The binder covers a mostly helical surface of its target, a putative pre-16S rRNA nuclease from the Bacteroidota/Chlorobiota group. Nonpolar side chains fill the middle of this surface, with charged ones and short loops around the edges. The binder, a 69-residue minibinder, meets it with its first and third helices.

Target sequence: MSEPLSRAMGIDYGAVRVGVSLSDPLRIIAQGLTTLPNDGRLLDELVRLIGEHGVGTVVIGNPLHLSGRESESSVAAVRFADALRARTQAECVLVDERFTSVIAHQTLRTMGTTRKQRRDKGRVDEMASAILLQGYLDRSSRHG

Starting binder sequence: SEEERERLKRGMRLNFARDLIEIRRPDLSKAEVNKMAEEIEEEFQEAVREGGSSEFGSFALLAIEHIAQ

Co-folded model of the target and the binder:
Amino acid sequence: MSEPLSRAMGIDYGAVRVGVSLSDPLRIIAQGLTTLPNDGRLLDELVRLIGEHGVGTVVIGNPLHLSGRESESSVAAVRFADALRARTQAECVLVDERFTSVIAHQTLRTMGTTRKQRRDKGRVDEMASAILLQGYLDRSSRHG
Amino acid sequence: SEEERERLKRGMRLNFARDLIEIRRPDLSKAEVNKMAEEIEEEFQEAVREGGSSEFGSFALLAIEHIAQ
Repeated sequence: MSEPLSRAMGIDYGAVRVGVSLSDPLRIIAQGLTTLPNDGRLLDELVRLIGEHGVGTVVIGNPLHLSGRESESSVAAVRFADALRARTQAECVLVDERFTSVIAHQTLRTMGTTRKQRRDKGRVDEMASAILLQGYLDRSSRHG
Repeated sequence: SEEERERLKRGMRLNFARDLIEIRRPDLSKAEVNKMAEEIEEEFQEAVREGGSSEFGSFALLAIEHIAQ
């Protein structure tokens, strides 16, 4: 077990909530970890989780417009990434969410929103984050 | 090994499907959830054999569509 020895974390950055996922130390599979409110304590909690789980790479979704233009959400995600970079040694990478993951990601969130089961909303956010992270892991392995 | 990596990924896909089924179908027993997850996995594998995408996003979408029926 020489490299990589650090986990990757996926962040599905939203205006109200942030979905968090985590990989195994060998970066083969992604799994949902938790959902955090997007408030003033977000960065502190993420820094804690990054340290606790030995995270070396943080993957943050960049919700660009389908045209490729920045949206308000994309601007917020970039600012969030910059703020996180200032507080951790982990590498923070923005990933373009426009194409293969977008439909599944959006459909999953719609399912969670239309149900009355509020407790399941956090699970859905974590699952959406895992879609993001697993896509990154698959592409990073370059076995395709 | 590549065989071990694929085994882990299969396990991850099955776990994802079970979680999604439990959210949408809380009426199902554990055995029924496992059976449906296996059906989704087989449908995915067949699609990949026929030239479809092996990306996890494609699996997730297929699972969502299967369960919504």

All structures and binding effects here are computed predictions; nothing has been measured. Each mutant is made from, and compared with, the best design so far, called the template. Replacements are always in the binder.

## Position 64

What is the expected binding outcome of lysine in place of Ile64? Probably diminished binding. On the third helix, Ile64 rests against the target's Ala104, Thr107, Leu108 and Met111. Lysine keeps Thr107 and reaches Gln106 but leaves the others, suggesting that a charged tip is poorly suited to this largely nonpolar patch.

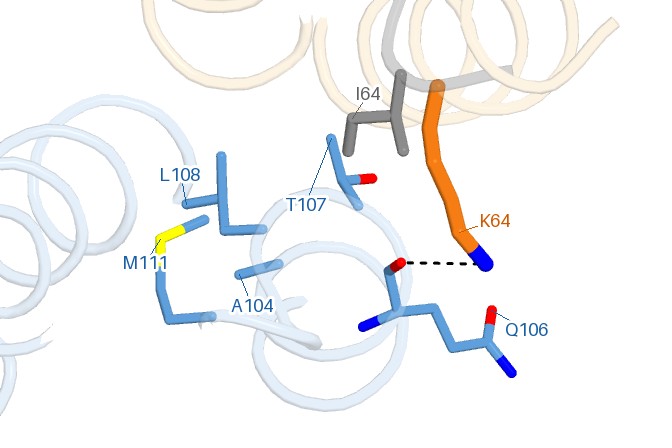
Lysine in place of Ile64 near the target's Ala104, Gln106, Thr107, Leu108 and Met111, with the old side chain gray, the new one orange and target residues blue. Each close-up shows one of several predicted models, with close polar atoms joined by dashes; the text counts only contacts that most of the models share.

## Position 23

Does the binder attach better in the prediction with asparagine in place of Ile23? No, it attaches far less well. Ile23, on the first helix, lies against the target's Asp120 and Arg123, whereas asparagine only grazes them and nearby Val124 and Met127. Charged residues have carbon stems too, and a nonpolar side chain probably covers these better than a small amide can.

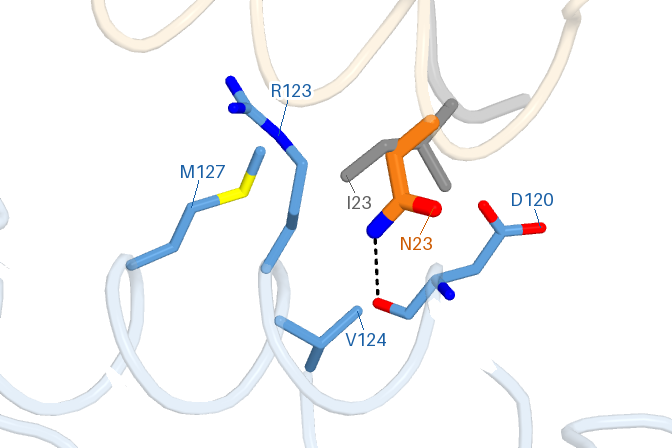
Asparagine in place of Ile23, with the target's Asp120, Arg123, Val124 and Met127.

## Position 20

True or false: phenylalanine in place of Leu20 strengthens predicted binding. False; it is essentially unchanged. Leucine touches the target's Met111 and Met127 from the first helix, and the ring keeps both while adding Leu108. There seems to be room for a larger nonpolar group, but an added contact need not bring a gain, and Leu20 stays.

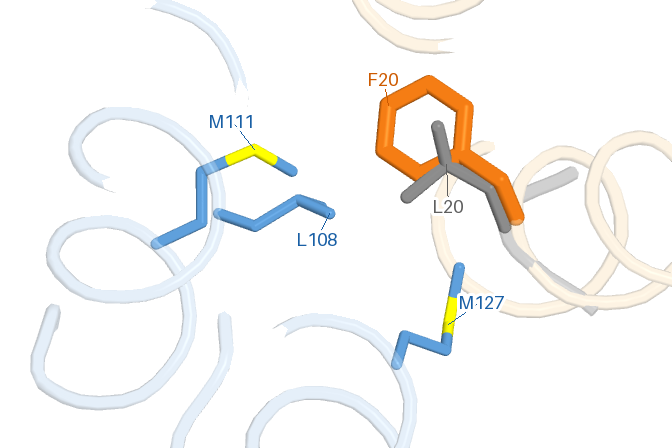
Phenylalanine in place of Leu20, with the target's Leu108, Met111 and Met127.

## Positions 23 and 24

For predicted binding, is the mutant with threonine in place of Ile23 and lysine in place of Arg24 an upgrade or a downgrade? A downgrade. Threonine keeps the target's Asp120 but trades Arg123 for Met127. Lysine stays against the target's Met111, as arginine does, and adds a hydrogen bond to its backbone. A smaller, more polar residue at 23 may be the cost, although the two effects cannot be separated.

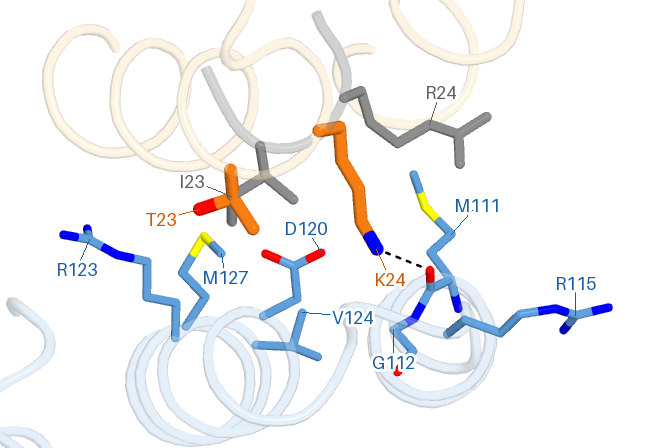
Threonine in place of Ile23 and lysine in place of Arg24, with target residues including Met111, Arg115, Asp120, Arg123 and Met127.

## Position 61

Say we put phenylalanine in place of Leu61: gain, loss or no real change in modelled binding? Loss. From the third helix, leucine nestles against the target's Ile103 and Ala104, while the ring merely brushes Ala104. Both side chains are nonpolar, so shape is the likely difference: a flat, rigid ring may not settle where a branched chain does.

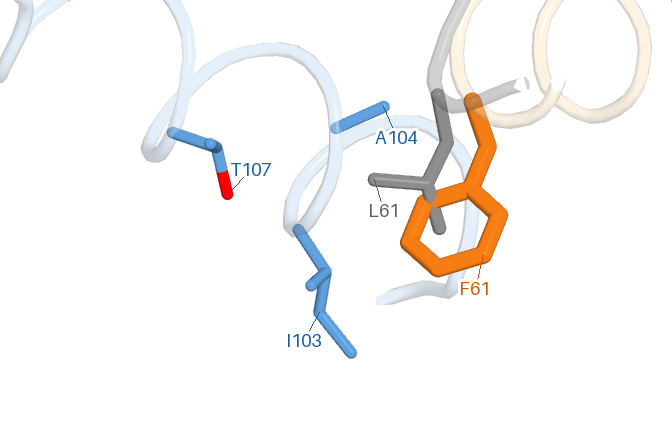
Phenylalanine in place of Leu61, with the target's Ile103, Ala104 and Thr107.

## Positions 8 and 23

What should we expect from phenylalanine in place of Leu8 together with aspartate in place of Ile23? Probably much diminished binding. In the template, Leu8 meets the target's Ile28, and Ile23 meets Asp120 and Arg123. The mutant has no reliable predicted arrangement, so its contacts are unknown. Aspartate would remove nonpolar cover and bring a negative charge near Asp120, but the new ring may share the blame.

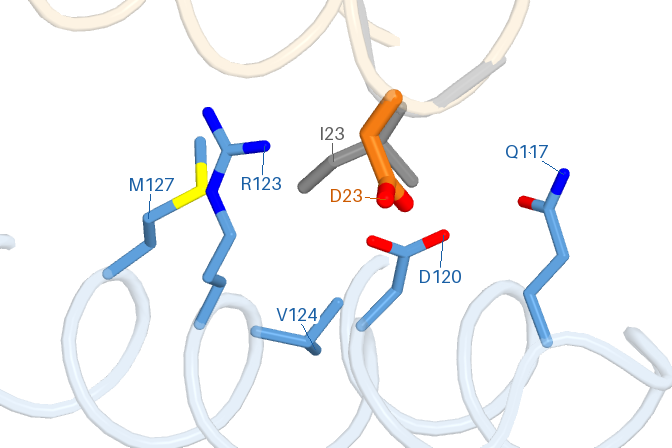
Aspartate in place of Ile23, overlaid on the template's pose, with the target's Gln117, Asp120, Arg123, Val124 and Met127.

## Position 16

Could you say whether the modelled binder attaches better with tyrosine in place of Phe16? No, it attaches far less well. Phe16 extends from the first helix onto the target's Met127 and Ile131. With tyrosine, the binder cannot be placed with confidence, leaving no new contacts to read. One plausible cause is that the added hydroxyl finds neither room nor a hydrogen-bond partner in these greasy surroundings.

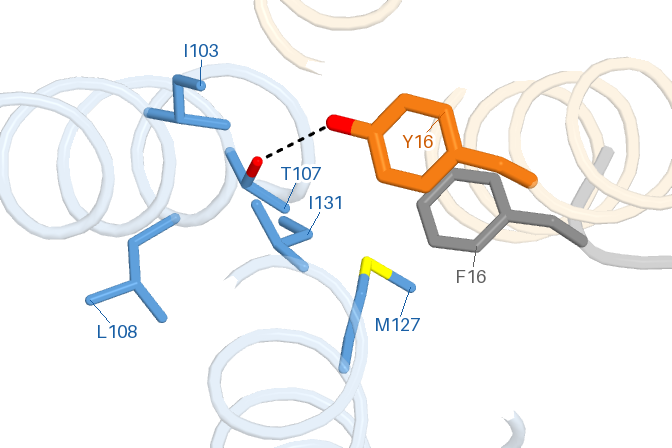
Tyrosine in place of Phe16, with the target's Ile103, Thr107, Leu108, Met127 and Ile131.

## Position 24

True or false: glutamate in place of Arg24 strengthens computed binding. True, it improves. At the end of the first helix, Arg24 leans on the target's Met111 but holds its positive charge close to the target's Arg115. Glutamate keeps the Met111 contact and forms a salt bridge with Arg115. Relief of repulsion, the new attraction or both could account for the gain. The template now carries Glu24.

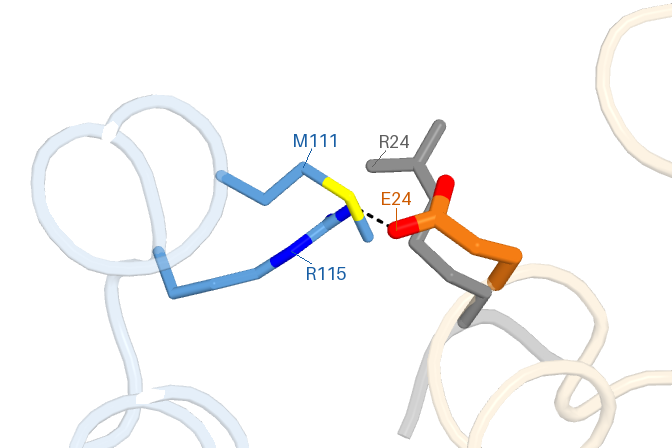
Glutamate in place of Arg24, with the target's Met111 and Arg115.

## Positions 44 and 60

Is tyrosine in place of Phe44, with valine in place of Ala60, a predicted upgrade or downgrade for binding? An upgrade. Position 44, on the second helix, has no lasting contact with the target either way. On the third helix, Ala60 touches the target's Ile131, and valine reaches Ala104 as well, while the binder's Ile64 loses Ala104 and Leu108. Valine may fill a small gap, but neither replacement is tested alone, so the credit belongs to the pair. Both join Glu24 in the template.

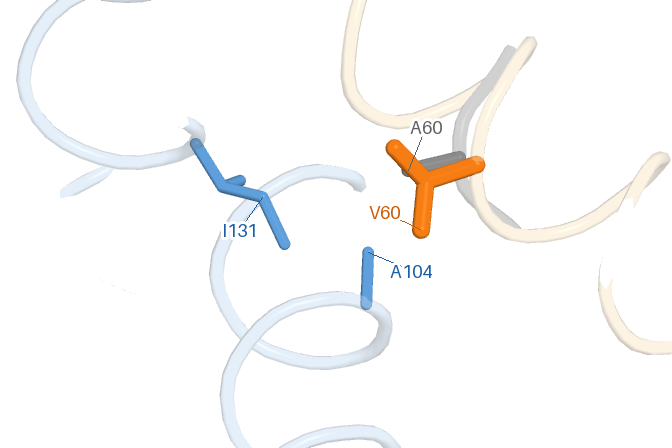
Valine in place of Ala60, with the target's Ala104 and Ile131.

## Position 24 again

Suppose we engineer methionine in place of Glu24: gain, loss or no real change in predicted binding? No real change. Methionine keeps the contact with the target's Met111 and gives up the salt bridge to Arg115. This suggests that the earlier gain owes much to removing arginine's positive charge, though methionine's nonpolar chain may also make up for the lost bridge. Glu24 stays.

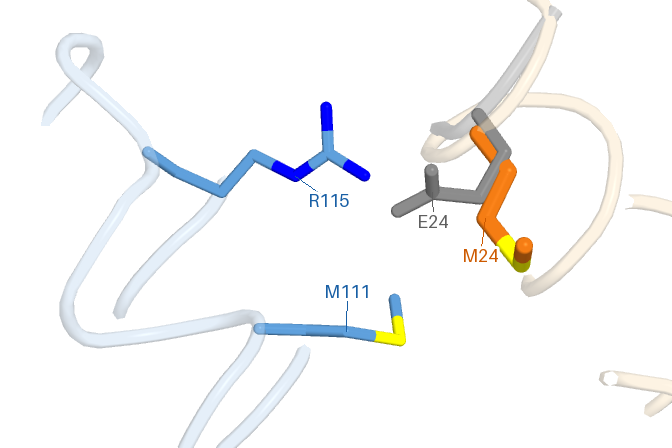
Methionine in place of Glu24, with the target's Met111 and Arg115.

## Positions 24 and 25

What is the expected outcome of methionine in place of Glu24 plus lysine in place of Arg25? Probably unchanged binding. Methionine again touches the target's Met111 without the bridge to Arg115. Position 25 lies in a loop, where neither residue steadily engages the target, so exchanging one positive side chain for another plausibly matters little.

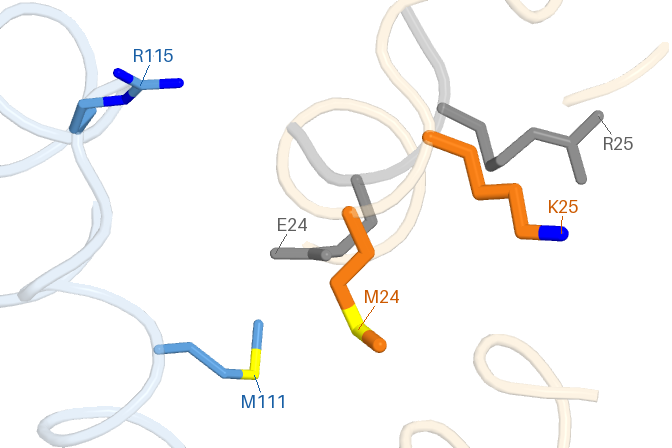
Methionine in place of Glu24 and lysine in place of Arg25, with the target's Met111 and Arg115.

## Positions 24 and 60

With serine in place of Glu24 and leucine in place of Val60, is the binder predicted to attach better? No, it attaches far less well. Serine still touches the target's Met111 but cannot bridge to Arg115, and leucine keeps Ile131 but loses Ala104. Since methionine does without the bridge, that loss alone is an unlikely explanation. Leucine may be too bulky, serine too short, or both.

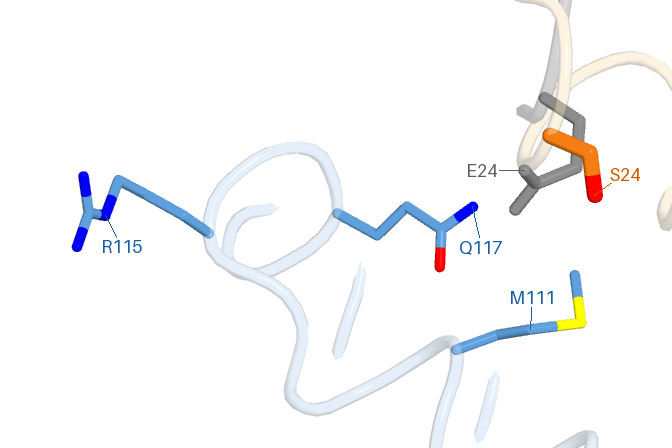
Serine in place of Glu24, with the target's Met111, Arg115 and Gln117.

## Position 66

True or false: tyrosine in place of His66 strengthens modelled binding. False; it is essentially unchanged. Although position 66 belongs to the third helix, neither ring makes a lasting contact with the target. Lying on a binding helix does not make a residue part of the interface.

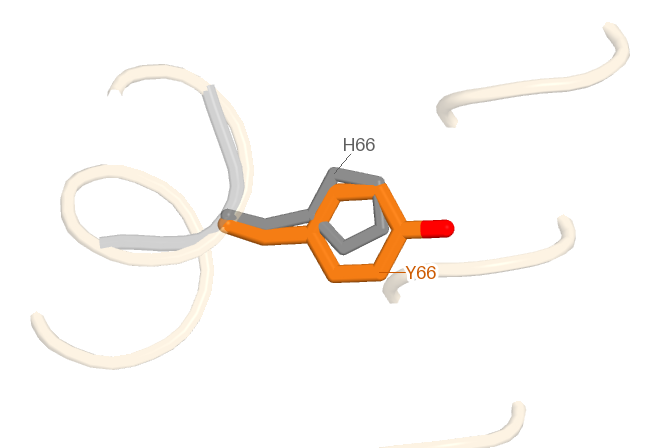
Tyrosine in place of His66, with no target residue near enough to draw.

## Position 55

Is aspartate in place of Glu55 an upgrade or a downgrade for expected binding? Neither; a sideways move. From a loop, glutamate just skims the target's Thr100, and aspartate skims Thr100 and Asp138. The charge is the same and the contacts are faint, which probably explains why shortening the side chain has so little effect.

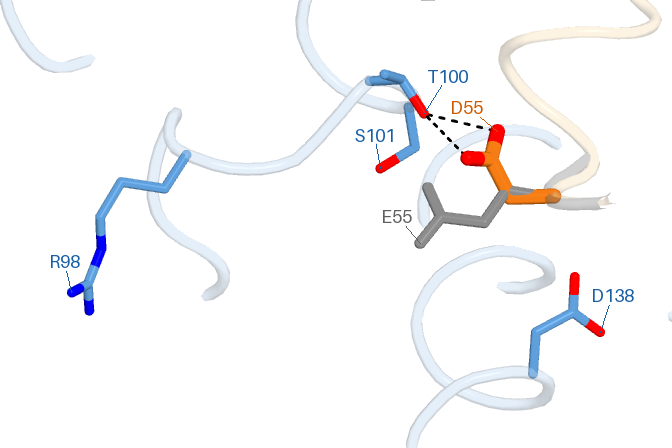
Aspartate in place of Glu55, with the target's Arg98, Thr100, Ser101 and Asp138.

## Position 43

Say we build in lysine in place of Glu43: does predicted binding show a gain, a loss or no real change? No real change. This second-helix position has no steady partner on the target before or after. Unlike the charge reversal at 24, this one seems too remote from the interface to matter.

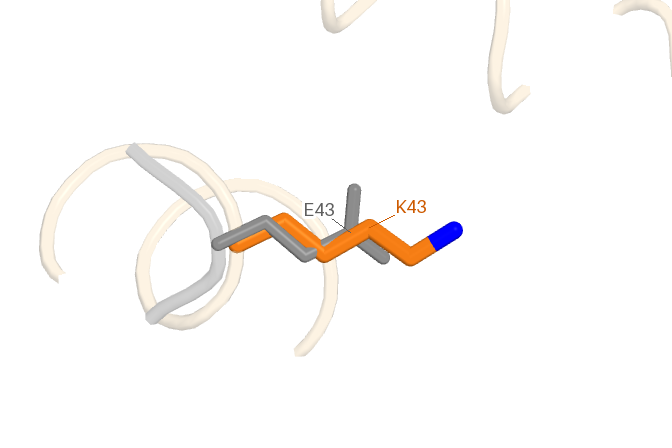
Lysine in place of Glu43, with no target residue near enough to draw.

## Position 56

What binding outcome do we expect from histidine in place of Phe56? Probably diminished binding. Phe56, early in the third helix, lies across the target's Ile131 and Gln134. Histidine retains only Gln134. Its smaller, more polar ring appears to be a poor substitute for covering the nonpolar Ile131.

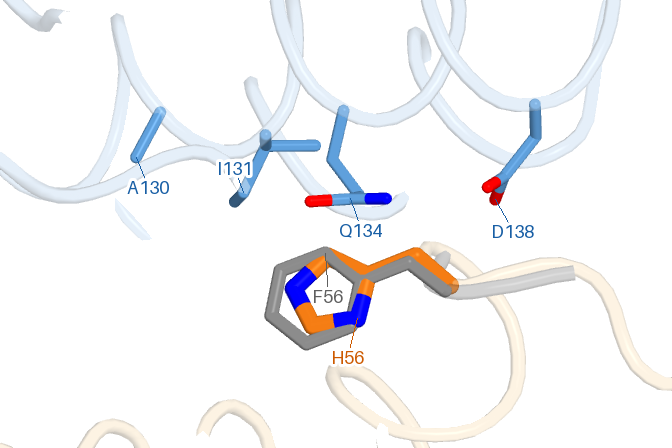
Histidine in place of Phe56, with the target's Ala130, Ile131, Gln134 and Asp138.

## Positions 24 and 43

Would you say the modelled binder attaches better with methionine in place of Glu24 and lysine in place of Glu43? No, about as before. Methionine holds the target's Met111 and forgoes the bridge to Arg115, while position 43 stays out of contact. Each replacement makes little difference alone, and the same holds for the pair.

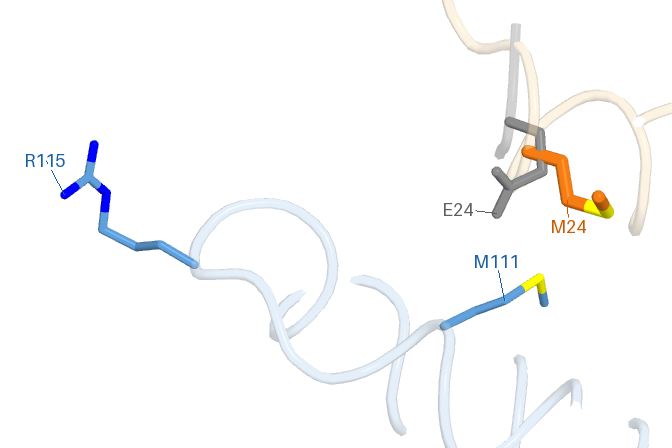
Methionine in place of Glu24, with the target's Met111 and Arg115.

## Positions 5 and 64

True or false: glutamine in place of Arg5, with leucine in place of Ile64, strengthens predicted binding. False; it is essentially unchanged. On the first helix, glutamine meets the target's Ile28 as arginine does, probably through its carbon stem. Leucine likewise preserves the contact that Ile64 makes with Thr107 in this template. With the same partners kept at both sites, a similar result is reasonable.

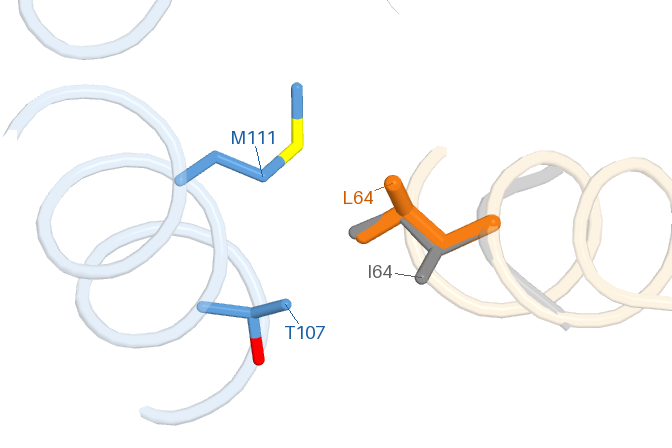
Leucine in place of Ile64, with the target's Thr107 and Met111.

## The resulting binder

The best design has glutamate in place of Arg24, tyrosine in place of Phe44 and valine in place of Ala60. It is predicted to bind better than the starting binder, and its interface is modelled with confidence.

Final binder sequence: SEEERERLKRGMRLNFARDLIEIERPDLSKAEVNKMAEEIEEEYQEAVREGGSSEFGSFVLLAIEHIAQ

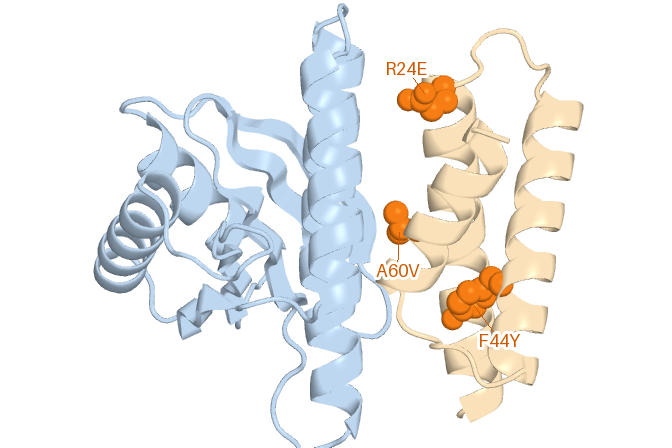
The whole final complex, with the target pale blue, the binder pale orange and the side chains that differ from the start as orange spheres.

## What the target asks for

The predictions favor well-fitted nonpolar side chains in the middle of the interface. The binder's Phe16 and Leu20 cover the target's Met127, while Phe16, Phe56 and Val60 gather around Ile131. Val60, favored in company with Tyr44, also reaches Ala104, and Leu61 covers Ile103 and Ala104. Isoleucine suits position 23, against the target's Arg123, and isoleucine or leucine suits 64, against Thr107. Position 20 also accepts phenylalanine.

At one edge, the models favor glutamate or methionine over arginine at binder position 24, beside the target's Met111 and Arg115. The binder's Asp19 and Glu22 form salt bridges with Arg123, and its Lys9 with Asp138, while Arg5, Leu8, Lys9 and Met12 cover the target's Ile28 and Ile29. Most of these supporting contacts are not tested individually.

The predictions argue against polar residues at 23, lysine at 64, histidine at 56, tyrosine at 16, phenylalanine at 61, and serine at 24 combined with leucine at 60. The replacements tried at 25, 43, 55 and 66, on the fringe of the interface or away from it, leave expected binding about where it is.